# Fitting a nanobody to a DUF982 protein

How do you cover a greasy patch that has charges all around it? That was the problem posed by a largely helical site on a DUF982 domain-containing protein from Pseudorhizobium, where leucine, isoleucine and alanine lay among arginines, lysine and glutamates.

Our target: MRDLCFLAPVPIVVGVGYPAQIESVLGATAFLNDRPSWQRDRLYSLALKACRAALAGEIEAETARTAFTAFARRHGLLAYEDDHLPAILTDAPADARQPV

The starting nanobody: EVQLVESGGGVVQPGGSLRLSCAASGSDFSYSIMAWYRQAPGKQRELVALISIDGRTKSADSVKGRFTISRVNAKDTVYLQMNSLRPEDTALYYCYMAALIDDEFRAYWGQGTLVTVSS

Backbone model:
């Protein structure tokens, strides 16, 4: 199992203070598992399943980040928006069931 | 059964425009993440633009301001509007979809549509 680092961290507001940076799919999974019941809606379920699929090598980490960010946005947990994609160029993962 | 069908590629002069389409079939498209990737000869495949479940979009710095990803969920279709095309945009453009299929999050790739920008 790998933590699958995000190319750009997801800035999450946790209580008062500075934003917490979620840096990986594993970190996003841990954050999701800690959510209270009223946040466990459809987007919560999608984000959790996407993160688990990325950890299993079935989808890209950036795809899981996107699902996680959509969950965070719906619940007002996203500290700020970032509208650019990372510049990193990658091939499709060799160990995933995703076609090239 | 999920299928992704790309169209809209072709040959165009620098400064021109093209609109790529990717039609997905057999699923509820509204809870999908869609993206366009491209691969030029001899280069690694790069993420060009992405549209989230909630309609938010992002694009690579190399195409920001020139390319716009959009989706029409009623048509199960994602688009890439490409304006102010440059020779370096020449590549095979791939559609990518990630969504729940049979209660599992899965990703699918199209076969690609070729875009050539040249005089």
């Amino acid at each position: 199992m790998r933590d699958l680092c995000f190319l750009a961290p997801v800035p999450i507001v946790v209580g008062v203070g500075y934003p917490a940076q979620i840096e990986s799919v594993l970190g996003a999974t841990a954050f999701l598992n800690d959510r209270p019941s009223w946040q466990r809606d459809r987007l919560y379920s999608l984000a959790l399943k996407a993160c688990r699929a990325a950890l299993a090598g079935e989808i890209e980490a950036e795809t899981a980040r996107t699902a996680f960010t959509a969950f965070a946005r719906r619940h007002g947990l996203l500290a700020y928006e970032d509208d650019h994609l990372p510049a990193i160029l990658t091939d499709a993962p060799a160990d995933a069931r995703q076609p090239v | 059964e999920v299928q992704l069908v790309e169209s809209g590629g072709g040959v165009v002069q620098p400064g021109g425009s093209l609109r790529l389409s990717c039609a997905a079939s057999g699923s509820d498209f509204s809870y999908s993440i869609m993206a366009w990737y491209r691969q030029a000869p001899g280069k690694q495949r790069e993420l060009v633009a992405l549209i989230s479940i909630d309609g938010r979009t992002k694009s690579a710095d190399s195409v920001k301001g020139r390319f716009t990803i959009s989706r029409v969920n009623a048509k199960d279709t994602v688009y890439l509007q490409m304006n102010s095309l440059r020779p370096e945009d020449t590549a095979l453009y791939y559609c990518y979809m990630a969504a729940l299929i049979d209660d599992e999050f899965r990703a699918y790739w199209g076969q690609g549509t070729l875009v050539t920008v040249s005089s």

The structures and binding outcomes you'll meet were all computed, and none was measured. Numbering runs sequentially along each chain, without an antibody scheme. Every swap was made on the nanobody, in the best design so far, which I'll call the reference.

## The three loops and the helical face

We began with L50Y in CDR2 and L100V in CDR3. L50 rested on target T66, and L100 on target L46 and K49. Predicted binding after these swaps was about the same, so the reference stayed. Y50 added target L85, while V100 only grazed target L46; gains and losses may have cancelled.

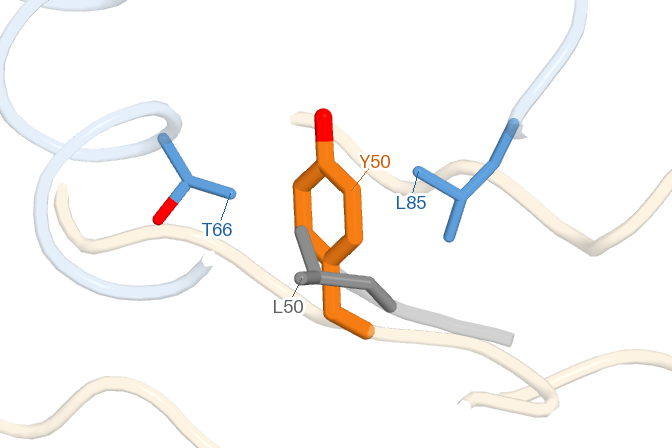
L50Y beside target T66 and L85, with the old side chain gray, the new one orange and target residues blue. In every panel, a dashed line is a polar contact in that particular model; the text counts only contacts that most of the models share.

Next came Y31R in CDR1 and D103F in CDR3. Y31 lay against target R42 and L46, and D103 formed a salt bridge with target K49. This variant's affinity was estimated to be far below the reference's. No reliable pose emerged, but both swaps made the binder more positive opposite positive residues, a plausible penalty.

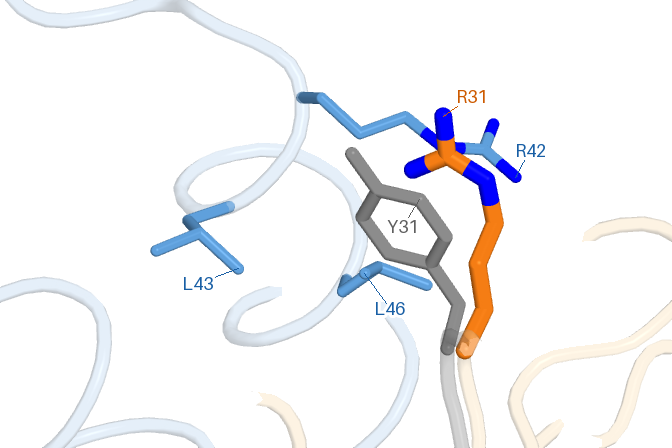
Y31R laid onto the earlier pose, with target R42, L43 and L46.

L100Q and A107F changed two CDR3 residues, the first touching target L46 and K49, the second target I59. Binding was predicted to deteriorate sharply. The placement was uncertain; glutamine may have been too polar, or phenylalanine too bulky.

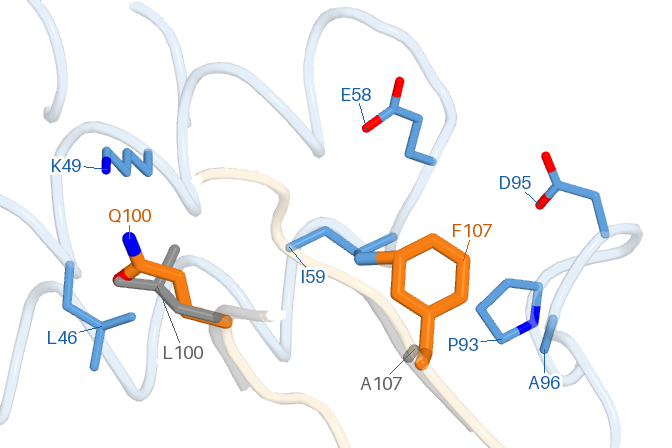
A107F and L100Q, with target residues including L46, K49 and I59.

What about S59L with D103E? In CDR2, S59 hydrogen-bonded to target L85, backbone to backbone, while D103 paired with target K49. Benchmarked against the reference, this variant ranked about equally for predicted binding and wasn't kept. Both interactions survived, presumably because one needed only backbone and the other a negative charge.

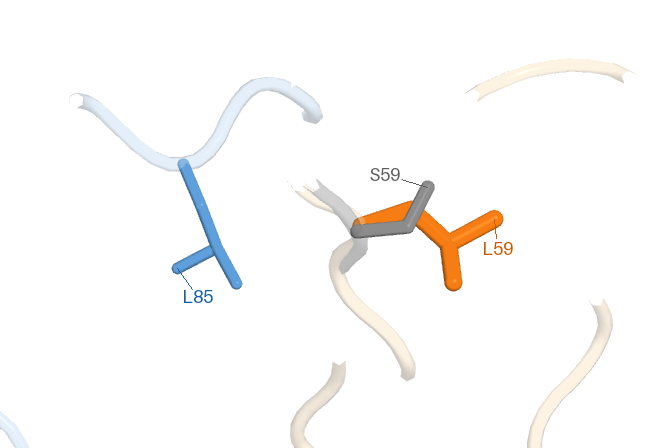
S59L beside target L85.

I53N replaced a CDR2 residue nestled against target L43, L46 and A67, and A107S replaced the alanine on target I59. Modelled binding after these swaps was much weaker. There was no trustworthy pose, though polar groups generally pay to leave water for a nonpolar surface.

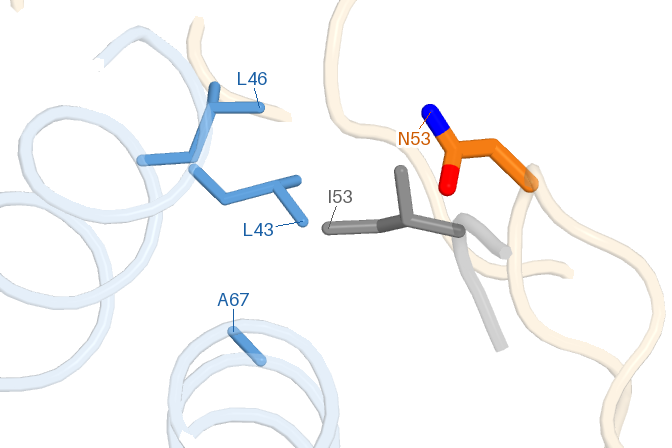
I53N laid onto the earlier pose, with target L43, L46 and A67.

Then we had D54E and F105I. D54, in CDR2, paired with target R73; F105, in CDR3, covered target L46, K49, A50 and I59. Affinity was estimated to be lower than the reference's. E54 kept its salt bridge and I105 reached target A53, but binder positions 105 and 100 both lost target L46. Uncovering that leucine may have been the cost.

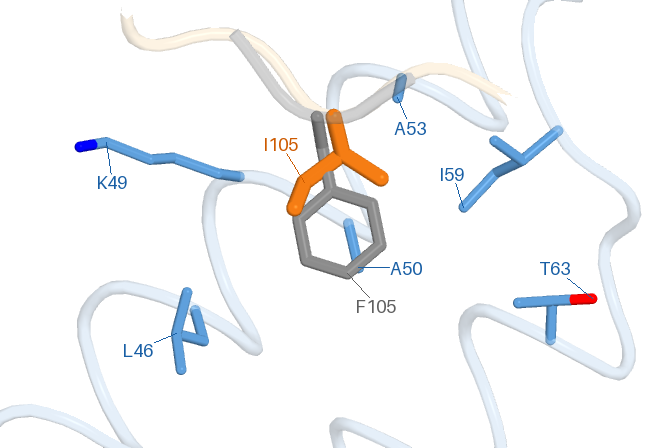
F105I among target L46, K49, A50, A53, I59 and T63.

## CDR2 and the target's arginines

Still on the starting design, we come to R56P and Y96N. In CDR2, R56 bridged to target E81 but pressed against the like-charged target R73. In CDR3, Y96 touched target E60 and hydrogen-bonded to target T63. Binding was predicted to improve, and this became the reference. P56 rested on target R73, while N96 made no lasting contact. Relief from repulsion may have outweighed the lost contacts, although neither swap was tried alone.

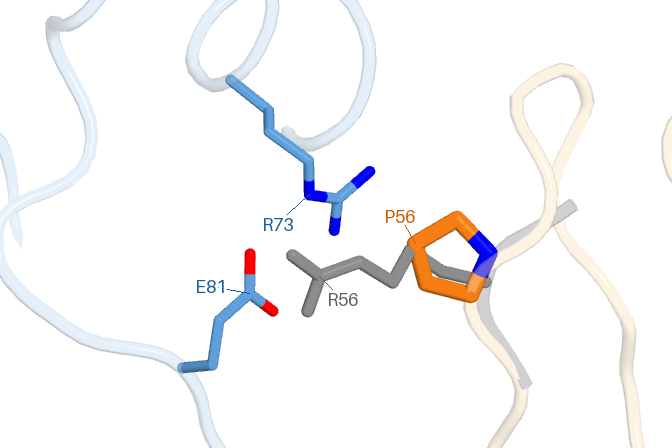
R56P beside target R73 and E81.

S52T and I53L altered CDR2 neighbours: S52 skimmed target T66, A70 and R73, and I53 now leaned on target L43. Against the reference, the variant ranked far lower for predicted binding. The binder shifted, with T52 against target T66 and L53 merely brushing target A70. This stretch seemed sensitive to shape even when its chemistry was conserved.

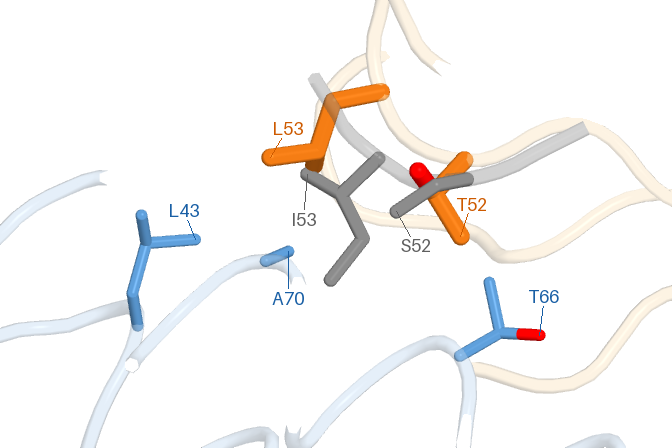
I53L and S52T near target L43, T66 and A70, with the old binder laid onto the new pose.

D28E and D54E each lengthened an acid. D28, in CDR1, paired with target R42; D54 touched target A70 and paired with target R73. Predicted binding afterwards was weaker. E28 kept its partner, but E54 left both of its own for target R74. Both variants carrying D54E had now lost ground, hinting that the shorter acid fitted better, though each had a second swap.

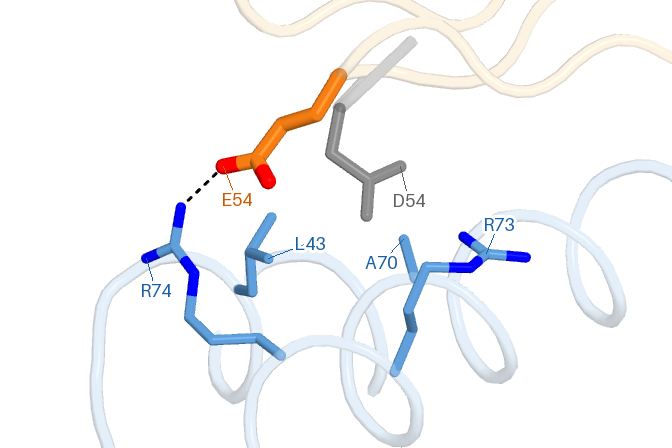
D54E with target L43, A70, R73 and R74.

Further along CDR2 came K58R and S59I. K58 sat near the positive target R65 and contacted target D82, D83 and L85; S59 held the backbone of that same leucine. Affinity was estimated to be higher than the reference's, and both swaps were carried forward. R58 remained near target R65 but gained a salt bridge to target E62, and the binder's I59 added a backbone bond to target D83. Either could have helped.

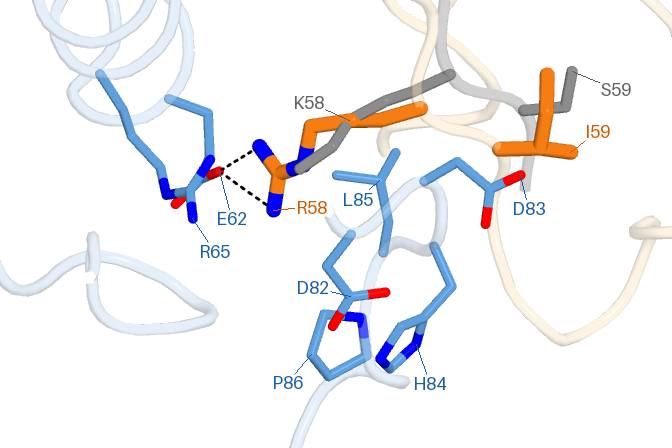
K58R and S59I, with target residues including E62, R65, D83 and L85.

R58E then reversed the charge beside target E62 and R65, while F105W enlarged the ring lying on target L46, K49 and A50. Binding was predicted to improve, making this the new reference. In a shifted pose, the binder's E58 paired with target R65 and hydrogen-bonded to target T66, despite the nearby target E62. W105 kept the ring's contacts, reached target I59 and hydrogen-bonded to the backbone of target L46. Tryptophan has a donor that phenylalanine lacks, which may have helped, but I can't divide the credit.

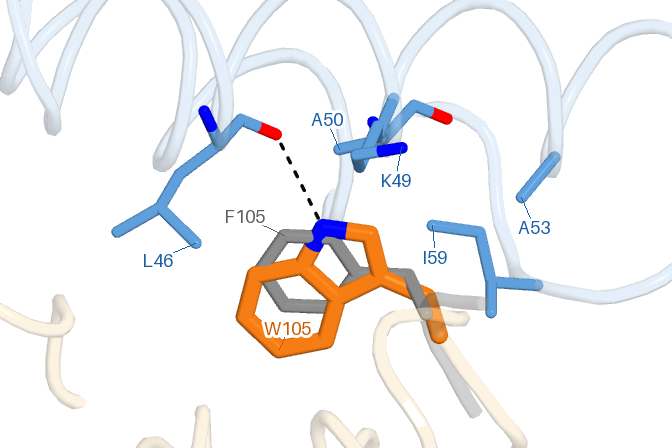
F105W among target L46, K49, A50, A53 and I59.

## CDR1, CDR3 and the surface around target L46

P56G removed the proline on target R73, and W105M the ring spanning target L46, K49, A50 and I59. Benchmarked against the reference, this variant ranked lower for predicted binding. The pose moved, G56 hardly reached the target, and M105 settled on target A50 and A53. A flexible chain probably covered this patch less well than a flat ring.

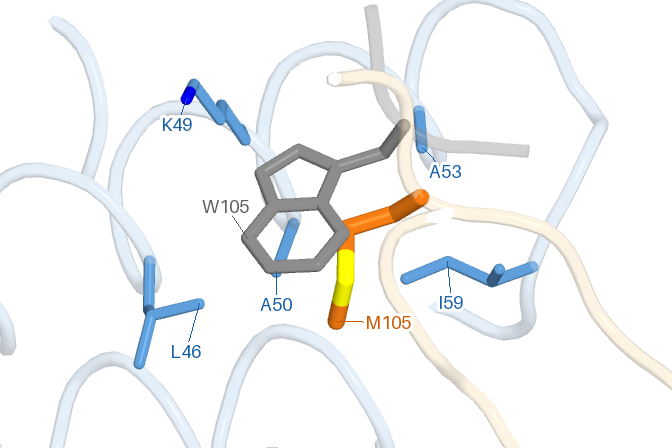
W105M with target L46, K49, A50, A53 and I59.

Y31H and D103L revisited the tyrosine on target R42 and L46 and the acid paired with target K49. Computed binding after these swaps was weaker. H31 only brushed target R42, and L103 had a backbone hydrogen bond to target K49 in place of the salt bridge. Lost packing, lost charge pairing or both could explain it.

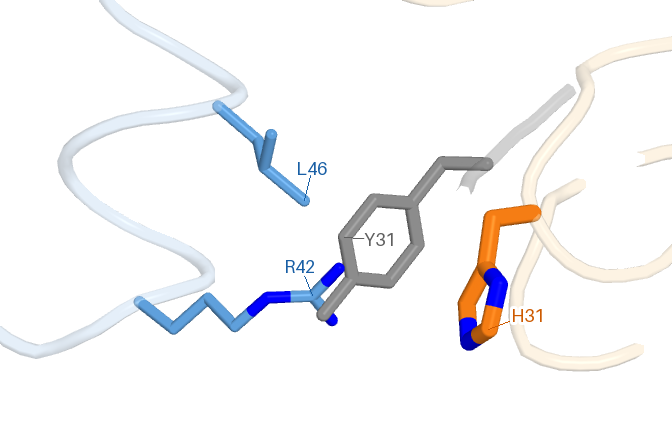
Y31H beside target R42 and L46.

Y31S and W105M replaced two aromatic residues that shared target L46. Affinity was estimated to be far lower than the reference's. M105 still lay on target L46, K49 and A50, but without the hydrogen bond or target I59, and S31 scarcely met target R42. The fall exceeded that of the other W105M variant, suggesting that the tyrosine mattered too.

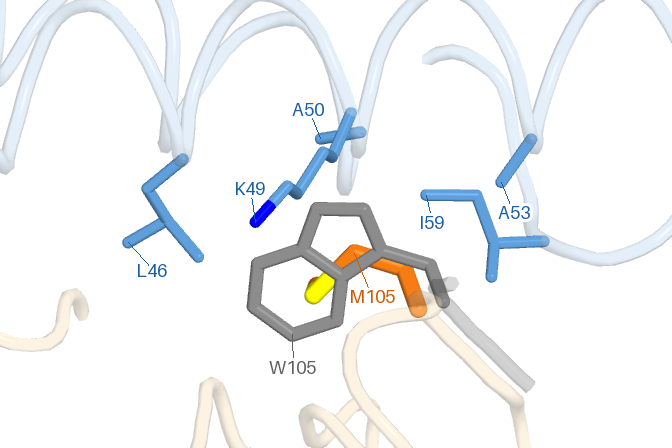
W105M among target L46, K49, A50, A53 and I59.

L100R and W105R put arginines where leucine touched target L46 and tryptophan stretched from there to target I59. Binding was expected to deteriorate severely. No dependable pose was found; my inference is that positive charges suited neither the nonpolar patch nor the adjacent target K49.

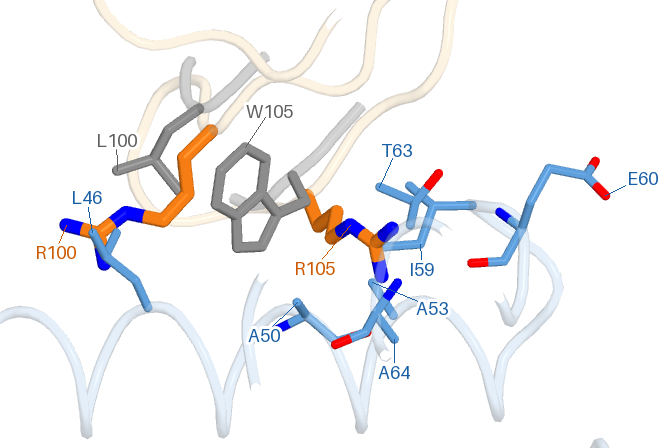
W105R and L100R laid onto the earlier pose, with target residues including L46, A50 and I59.

Y31F took the hydroxyl off the ring against target R42 and L46, and A98I enlarged a CDR3 alanine that just reached target I59 and T63. Against the reference, the variant ranked far lower for predicted binding. Without a credible pose, contacts can't tell us why. Isoleucine may have crowded the interface, or the hydroxyl may have mattered.

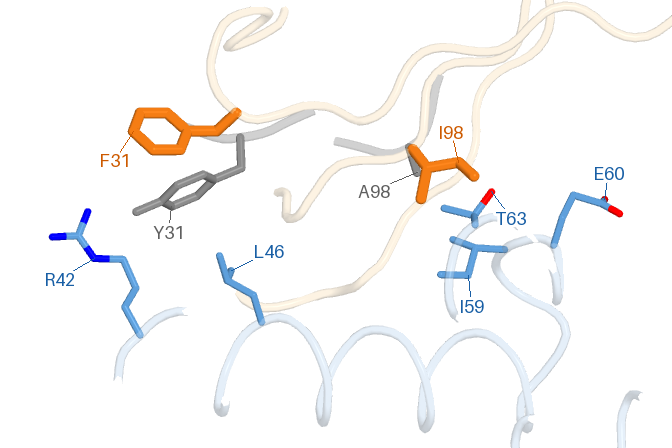
Y31F and A98I laid onto the earlier pose, with target R42, L46, I59, E60 and T63.

Now consider P56G with W105F, changing the proline on target R73 and the tryptophan bonded to target L46. Predicted binding was about the same, and the reference stayed. G56 made only glancing contact, while F105 covered the same target residues as tryptophan, minus the hydrogen bond. So an aromatic ring apparently mattered more than that bond, and proline itself looked dispensable.

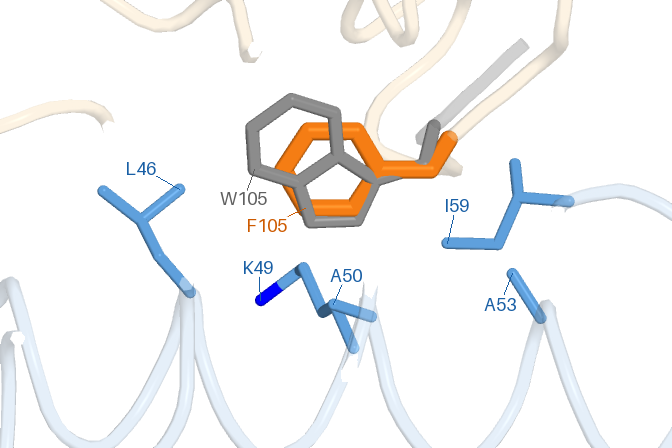
W105F among target L46, K49, A50, A53 and I59.

I33L reshaped a CDR1 residue resting on target T63 and T66, and L100R replaced the leucine on target L46. Affinity was estimated to be far below the reference's. The binder couldn't be placed with confidence. Every variant with a polar or charged residue at binder position 100 had fared badly, which suggests a nonpolar preference, though none isolated it.

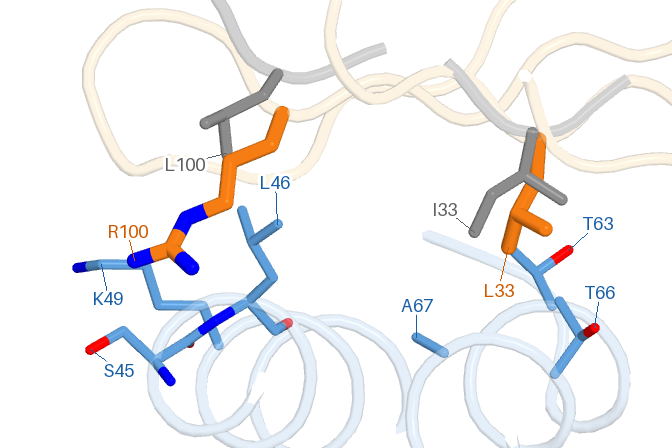
I33L and L100R laid onto the earlier pose, with target residues including L46, K49, T63 and T66.

## The interface as a whole

The best design was the variant that introduced R58E and F105W. Relative to the start it carried R56P, K58E, S59I, Y96N and F105W, and it ranked far higher for predicted binding, with a confidently modelled interface.

Its sequence: EVQLVESGGGVVQPGGSLRLSCAASGSDFSYSIMAWYRQAPGKQRELVALISIDGPTEIADSVKGRFTISRVNAKDTVYLQMNSLRPEDTALYYCNMAALIDDEWRAYWGQGTLVTVSS

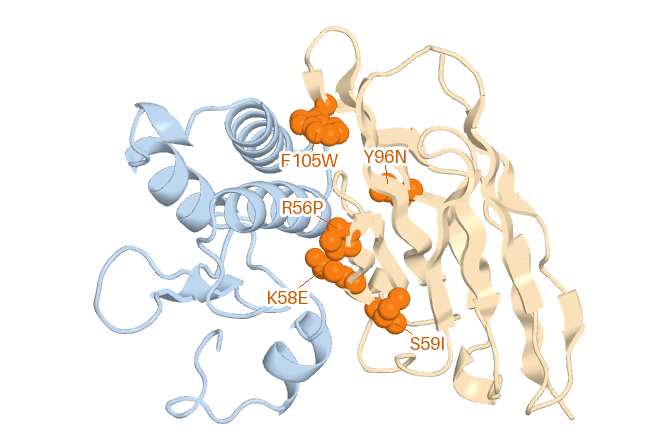
The final complex, with the target pale blue, the binder pale orange and side chains that differ from the start as orange spheres.

So what did this target want? Around target L46, the predictions favored nonpolar cover from the binder: tryptophan or phenylalanine at 105, tyrosine at 31 and an aliphatic residue at 100. The binder's I33, L50 and S52 met target T66, and its small A107 lay against target I59.

Around that core, they favored acids facing the target's positive charges: binder D54 with target R73, binder E58 with target R65, and binder D103, where glutamate also served, with target K49. At binder position 56, an uncharged residue appeared preferable to arginine.

Because the swaps came in pairs, the warnings are inferences. The predictions argued against polar or positive residues on the nonpolar patch, extra bulk at binder positions 98 and 107, and even modest reshaping of binder positions 52 to 54.